Designing a minibinder against a Christiangramia lipocalin-like protein

The target is a lipocalin-like protein from Christiangramia, with the sequence: MRKLIILFVASIFLSSCSSSDDSLLIVDLTVDSLSGTWKMTDAYVSPGGETTWQTVENGREYTFSPNGNFNATQDECPTGTYNLDLDENTLSFTCTNDTESMRSFRVVSITESEMEISYIGCIEACIYRYRKQ

The starting minibinder is: GAWREHLRRQEAYKAFAAELFAGFFEEYPDEENPDALVAALFEENLATLREITGVSDDYIRYLFRGRFDYYYKEFLEARQ

Co-folded model of the target and the binder:
Amino acid sequence: MRKLIILFVASIFLSSCSSSDDSLLIVDLTVDSLSGTWKMTDAYVSPGGETTWQTVENGREYTFSPNGNFNATQDECPTGTYNLDLDENTLSFTCTNDTESMRSFRVVSITESEMEISYIGCIEACIYRYRKQ
Amino acid sequence: GAWREHLRRQEAYKAFAAELFAGFFEEYPDEENPDALVAALFEENLATLREITGVSDDYIRYLFRGRFDYYYKEFLEARQ
Repeated sequence: MRKLIILFVASIFLSSCSSSDDSLLIVDLTVDSLSGTWKMTDAYVSPGGETTWQTVENGREYTFSPNGNFNATQDECPTGTYNLDLDENTLSFTCTNDTESMRSFRVVSITESEMEISYIGCIEACIYRYRKQ
Repeated sequence: GAWREHLRRQEAYKAFAAELFAGFFEEYPDEENPDALVAALFEENLATLREITGVSDDYIRYLFRGRFDYYYKEFLEARQ
């Protein structure tokens, strides 16, 4: 019966939609959700107007410890401390042995495996995607 | 905090640039080689851009060129 085949196809489509909806759930930004190692995978950097996301090969890694320490690869600030402002969802760095260099980001979104952050110093757009290792 | 001040600077810069370049395109609607005119416009407005953005002249120059190129592309497309 051809009607039975049509019902089968409809069930398959519903399963696909459900599977797509389960990919990545946004969680709250906390020391626990942030803790771990994150590798940059994409960057959206615009001098003005719209641009495109660019894949980052062998991107920088941040490791955030629950005690408030961080370390980074491929960065002029390889170790230091971090601070979370949970009212504004911002992440700030203070480099080891640096008295004045601060870098701050808005955490746009965070899941169990991915994080998107926006640089608070970029007049246009400087947005970066990280994947948890 | 720092995020709200950041948003304020972004909005002020975007609003200023939007008005400035709209005026530029009204004054020079048929200009095919705008580079020298855009460079002059940058120099005329650099002091204001410093106050709005609070960043270095070199970074402002980079931003100004990028925003102009974006609006110029839109301007040319809208006239088709």

Nothing here has been assayed, so every structure and every effect on binding is a model's prediction.

The first design makes G1V, W3F and H6Y at the binder's N-terminal end. G1 and W3 make backbone hydrogen bonds to target E88, W3 lies against target E88, R106 and I120, and H6 rests on target I120 and C122. Predicted binding suffers badly, and no reliable pose emerges. The smaller ring at 3 or the larger one at 6 may fit poorly, but the substitutions cannot be separated. The starting sequence remains the parent.

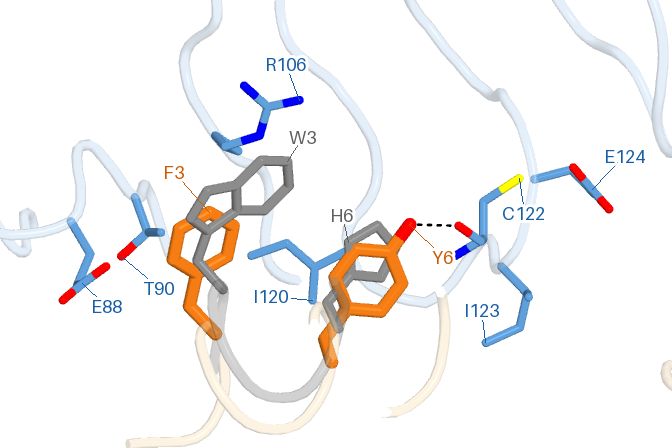
W3F and H6Y near target E88, R106, I120 and C122, with old side chains gray, new ones orange and target residues blue. Each close-up shows one of several predicted models, with close polar atoms joined by dashes; the discussion ignores those that don't recur across predictions.

Next come A2L, A47P and L63I. A2 grazes target E88 and I120, the binder's A47 has no lasting contact, and L63, in helix 3, touches target P47, I123 and E124. Predicted binding goes up, and this becomes the parent sequence. L2 and R4 gain backbone hydrogen bonds to target E88, H6 gains one to the backbone of target G121, and I63 stays on I123 and E124. The new proline makes no steady contact. Helix 1 may be better seated, though no single substitution can claim the credit.

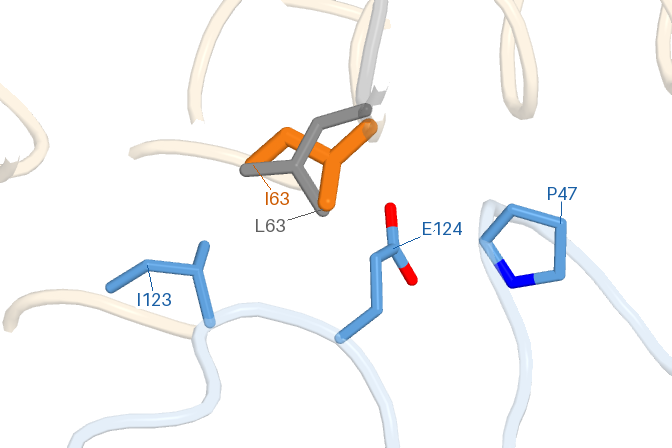
L63I beside target P47, I123 and E124.

H6L, Y62G and R67Q alter the histidine on target I120, G121 and C122, the tyrosine on target P47, and the arginine salt-bridged to target E124. Introducing them is expected to lower binding sharply, and the model cannot place the binder with confidence. Removing a hydrogen-bonding side chain, a ring and a charge together probably leaves too little to hold it. The parent stands.

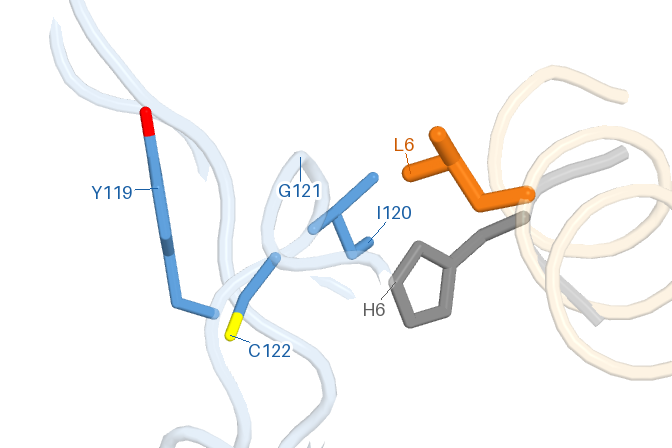
H6L laid onto the parent's pose, beside target Y119, I120, G121 and C122.

Y62W, on its own, replaces the helix 3 tyrosine resting on target P47. The change helps predicted binding and is carried forward. The tryptophan keeps P47 and extends over target V45 and S46. Aromatic rings stack well on proline, and indole may make that fit better, although its extra reach need not be the reason.

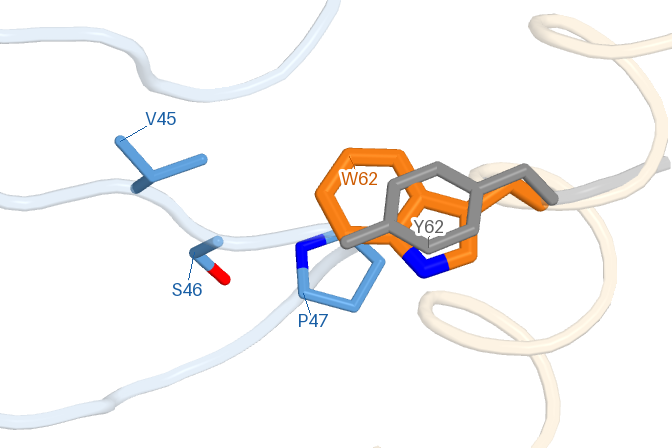
Y62W beside target V45, S46 and P47.

Q10K comes with Y71K and Y72R. Q10 lies on target I123 and hydrogen-bonds to the backbone of I123 and E124, while neither tyrosine holds a contact with the target. Predicted binding improves, giving a new parent sequence. K10 does what the glutamine did, K71 and R72 stay out of contact, and the H6 hydrogen bond moves from target G121 to C122. The contacts hardly explain the gain; added positive charge may suit this acidic target.

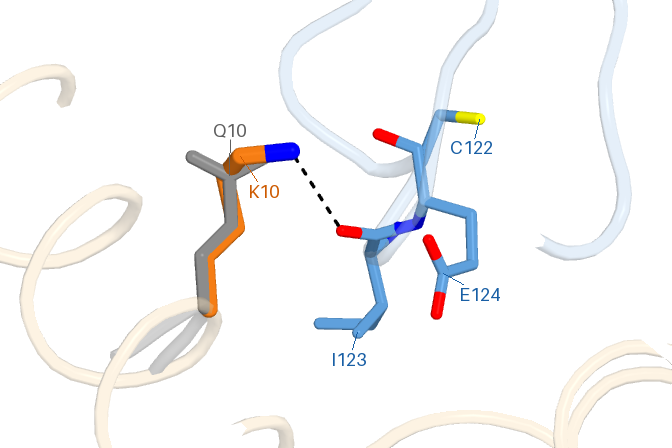
Q10K beside target C122, I123 and E124.

L2E, K10R and K14D all fall in helix 1. L2 has a backbone hydrogen bond to target E88, K10 binds the backbone of target I123 and E124, and K14 just brushes E124. Binding is predicted to drop, so the parent is kept. E2 adds a hydrogen bond to target S104 and contact with I120, but R10 loses the backbone bonds, D14 makes no steady contact, and H6 and V55 slip off target C122 and I123, respectively. Those losses, or the added acids, probably outweigh the gains.

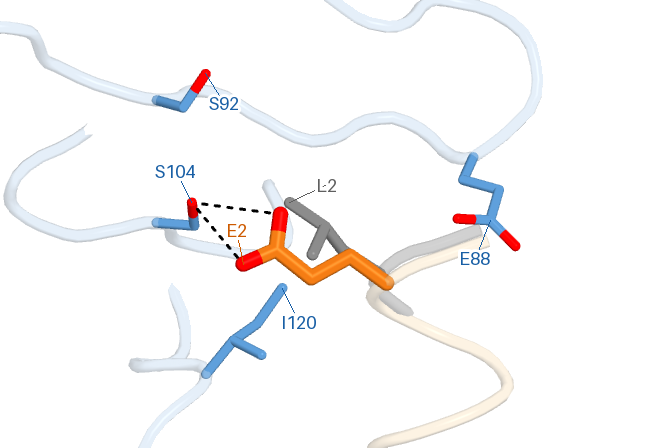
L2E among target E88, S92, S104 and I120.

K10Q restores the original residue against target I123 and E124, alongside A18G and S56P at positions off the interface. Introducing these should leave predicted binding about intact, and the parent is unchanged. Q10 makes the same backbone bonds as lysine, though H6 lets go of target C122 and Y59 loses its bond to the E124 backbone. Position 10 seems to need a suitably placed donor more than a charge.

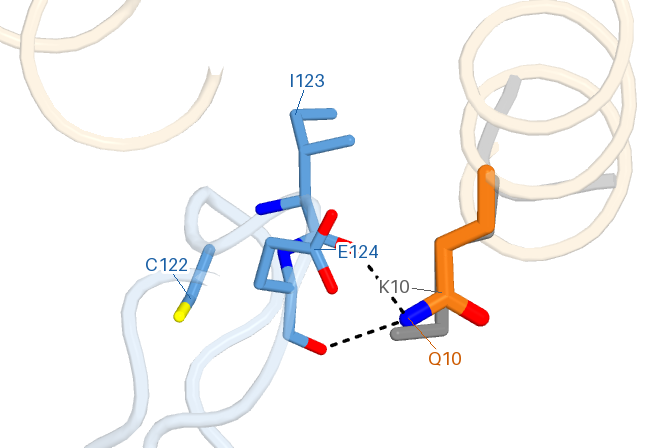
K10Q beside target C122, I123 and E124.

Another design combines K14H, Y59I and R67D. K14 skims target E124, Y59 covers target C122 and I123 while bonding to the I123 and E124 backbone, and R67 pairs with E124. The combination hurts predicted binding severely and is dropped. H14 gains a hydrogen bond to E124, but I59 only grazes target G121, H6 leaves C122, and K10 loses its E124 bond. D67 puts a negative charge beside E124, and trading attraction for repulsion is a likely contributor.

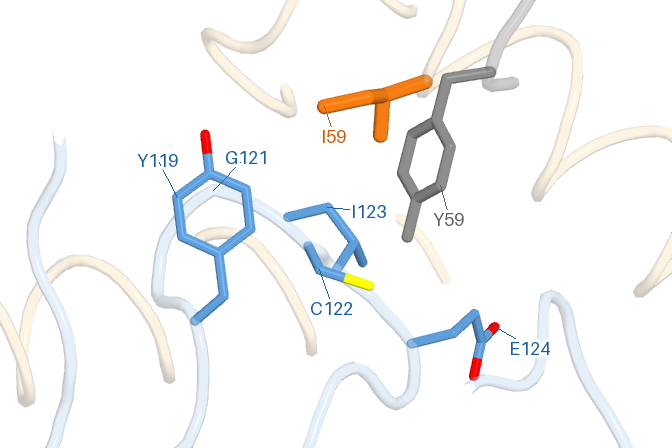
Y59I near target G121, C122, I123 and E124.

W3Y, K10Q and Y59K change the tryptophan on target E88, R106 and I120 and two residues that bond to the backbone of target I123 and E124. Predicted binding suffers greatly, and the parent stays. Y3 and Q10 keep their predecessors' partners, whereas K59 merely brushes target Y119 and H6 loses its C122 hydrogen bond. Since K10Q was tolerated earlier, suspicion falls on the other two substitutions or on the combination.

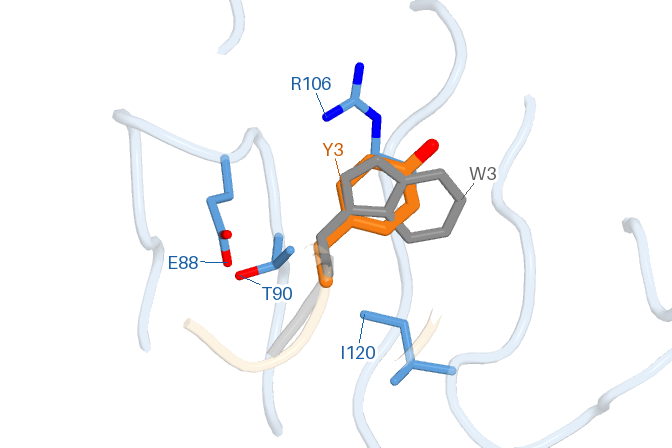
W3Y beside target E88, T90, R106 and I120.

W62H alone swaps the indole lying on target S46 and P47 for a smaller ring. Predicted binding more or less stays put, and the parent keeps tryptophan. H62 touches only P47, and Y59 loses its bond to the backbone of target E124. A ring on the proline appears to be enough. Tyrosine offered that too, so contact area alone cannot explain the preferences here.

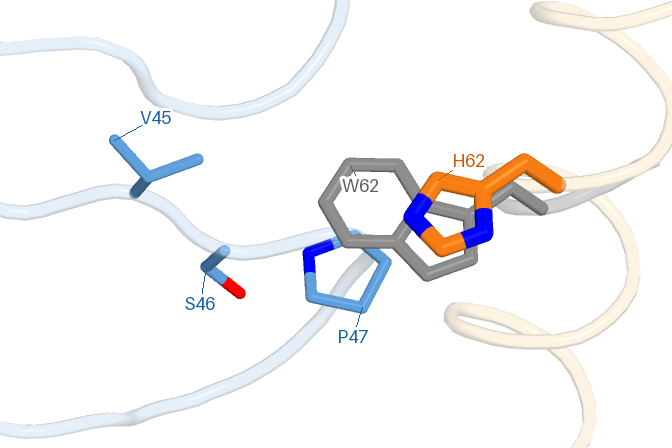
W62H beside target V45, S46 and P47.

G66N, R67K and Y70W run along helix 3, where G66 lightly meets target P47 and G48, R67 pairs with target E124, and Y70 lies on target G48 and G49. Introducing them lowers predicted binding steeply, with no dependable pose, and they are set aside. Added bulk at 66 or 70 could crowd the target's glycine-rich loop, or the shorter lysine might reach E124 poorly.

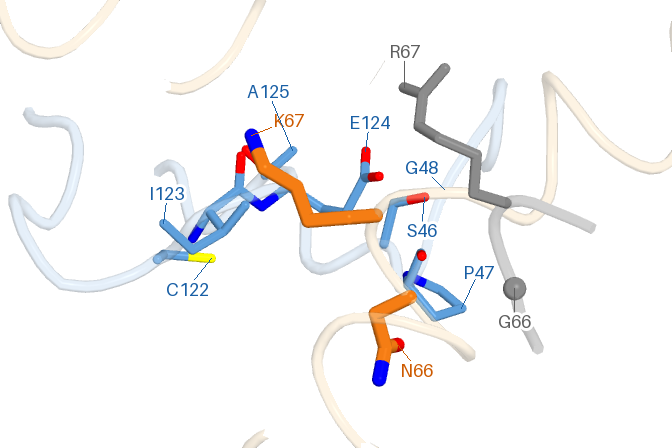
G66N and R67K laid onto the parent's pose, near target P47, G48 and E124.

R9M, K14F and W62D replace two residues at the fringes of target I123 and E124, respectively, and the tryptophan on target S46 and P47. These changes are predicted to hurt binding heavily, again without a trustworthy pose, so the parent holds. Aspartate offers the proline no ring, and the design sheds two positive charges while adding a negative one. Either could matter against an acidic surface.

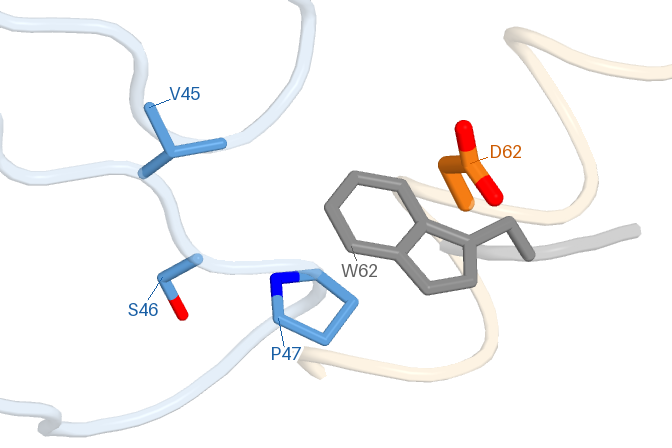
W62D laid onto the parent's pose, beside target V45, S46 and P47.

R4I is tried alone, at a residue whose link to target E88 is a backbone hydrogen bond. Predicted binding is essentially unaffected, and the substitution is not kept. I4 preserves the bond and also leans on E88. A main-chain interaction can survive a change of side chain, which probably explains why the arginine is dispensable.

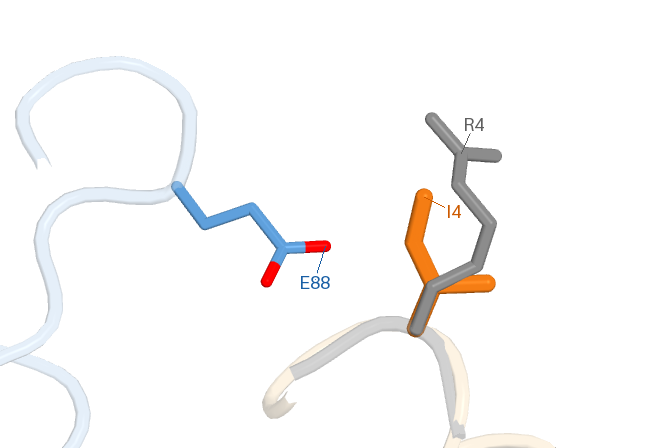
R4I beside target E88.

R4H, T53L and Y59D involve that same link to target E88, the helix 2 threonine on target I123, and the tyrosine across target C122 to E124. Predicted binding goes far down, the pose becomes uncertain, and the parent is retained. Leucine may crowd I123, or aspartate may sit badly near E124 and the backbone carbonyls, but neither idea is tested separately.

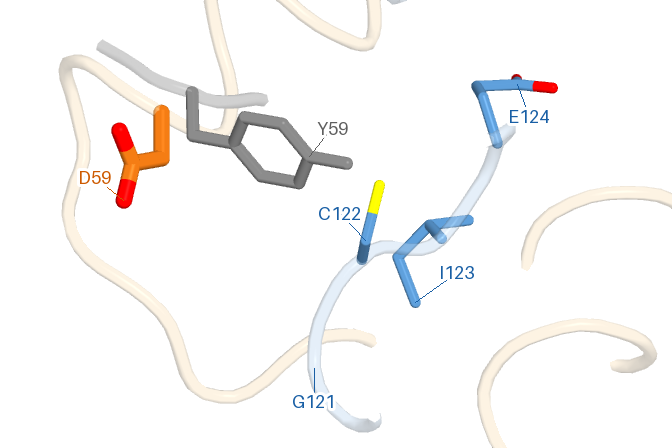
Y59D near target G121, C122, I123 and E124.

Y59K now appears by itself, removing the tyrosine's packing and backbone bonds along target C122 to E124. Introducing it leaves predicted binding roughly intact, and the parent does not change. K59 only grazes target Y119 and G121, and H6 packs less on C122. However, Y13 now meets target E124 and R67 gains a main-chain bond to target P47, which may compensate. Losing Y59 therefore cannot by itself explain the earlier drops. For the design with W3Y, K10Q and Y59K, this points toward W3Y, though combined effects remain possible.

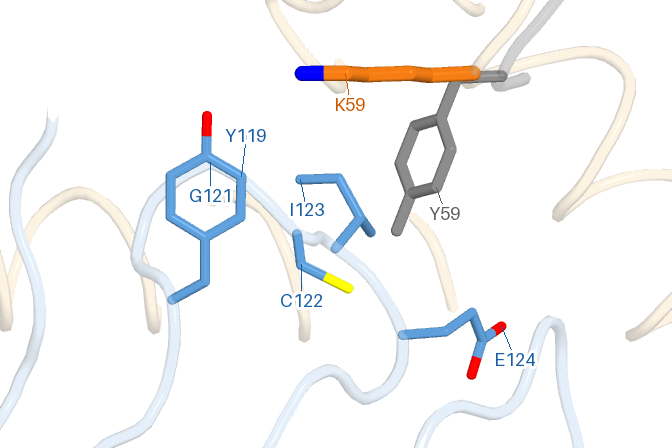
Y59K near target Y119, G121, I123 and E124.

Y59E, I63Q and Y70F alter the same tyrosine, the isoleucine touching target P47, I123 and E124, and the ring on target G48 and G49. The set hurts predicted binding badly and is discarded. F70 keeps its contacts and Q63 adds bonds to the I123 and E124 backbone, but E59 hardly reaches target G121, H6 leaves C122, and K10 loses its I123 bond. An acid near E124, or a polar group in a hydrophobic contact, may cost more than the new bonds return.

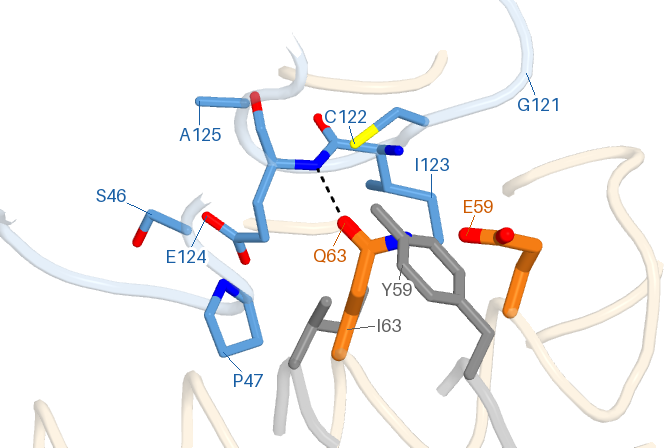
Y59E and I63Q near target P47, G121, C122, I123 and E124.

K14R, F16Y and F42L change the lysine at the edge of target E124 and two phenylalanines away from the interface. Predicted binding is about the same, and the parent stays. R14 forms a salt bridge with E124, while Y16 and L42 make no steady contact. H6 loses target C122 and K10 its bond to I123, perhaps cancelling the benefit.

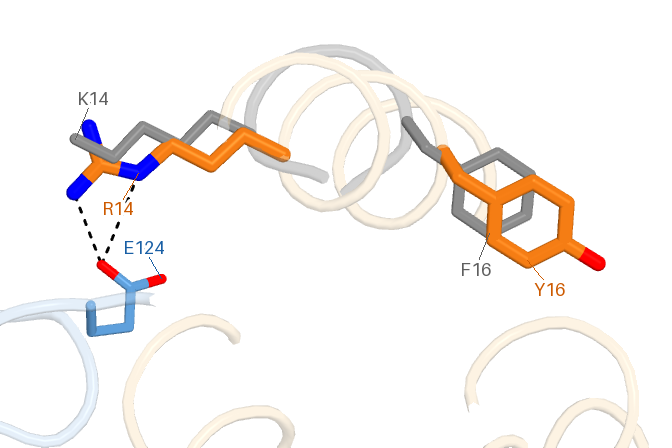
K14R and F16Y, shown with target E124.

The best design overall carries A2L, Q10K, A47P, Y62W, L63I, Y71K and Y72R. It has a confidently modelled interface and is predicted to bind far better than the start: GLWREHLRRKEAYKAFAAELFAGFFEEYPDEENPDALVAALFEENLPTLREITGVSDDYIRWIFRGRFDYKRKEFLEARQ

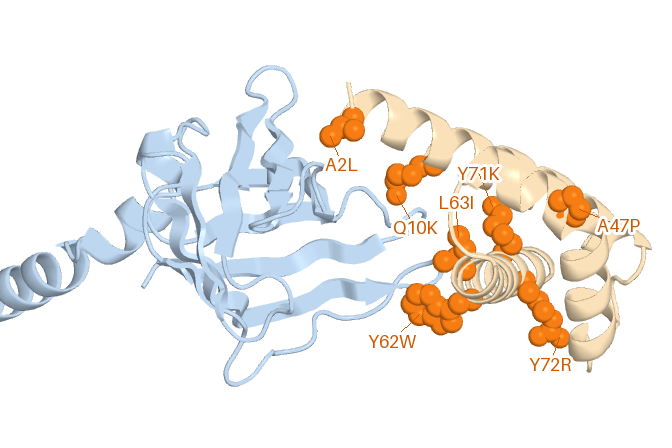
The final complex, with the target pale blue, the binder pale orange and side chains that differ from the start as orange spheres.

The predictions favor a binder that surrounds the target's I120 to E124 loop. Target I123 is enclosed by the binder's K10, Y13, T53, V55, Y59 and I63, with a nonpolar side chain preferred so far at 63. Lysine or glutamine at 10 bonds to the loop's backbone, and R67 pairs with target E124. Y59 can give way to lysine.

On one flank, the binder's first residues hold target E88 through backbone bonds, with W3 on target R106 and I120, and H6 on I120 and C122. On the other, target P47 favors a ring at 62, tryptophan or histidine, while G66 and Y70 lie against the adjoining glycine-rich loop.

The predictions argue for keeping W3, H6 and R67, and against acids at 14, 59, 62 or 67, stripping the ring from 62, or adding bulk at 53, 66 and 70. All these cautions come from designs with several substitutions, so they are less certain than the single-substitution results at 4, 59 and 62.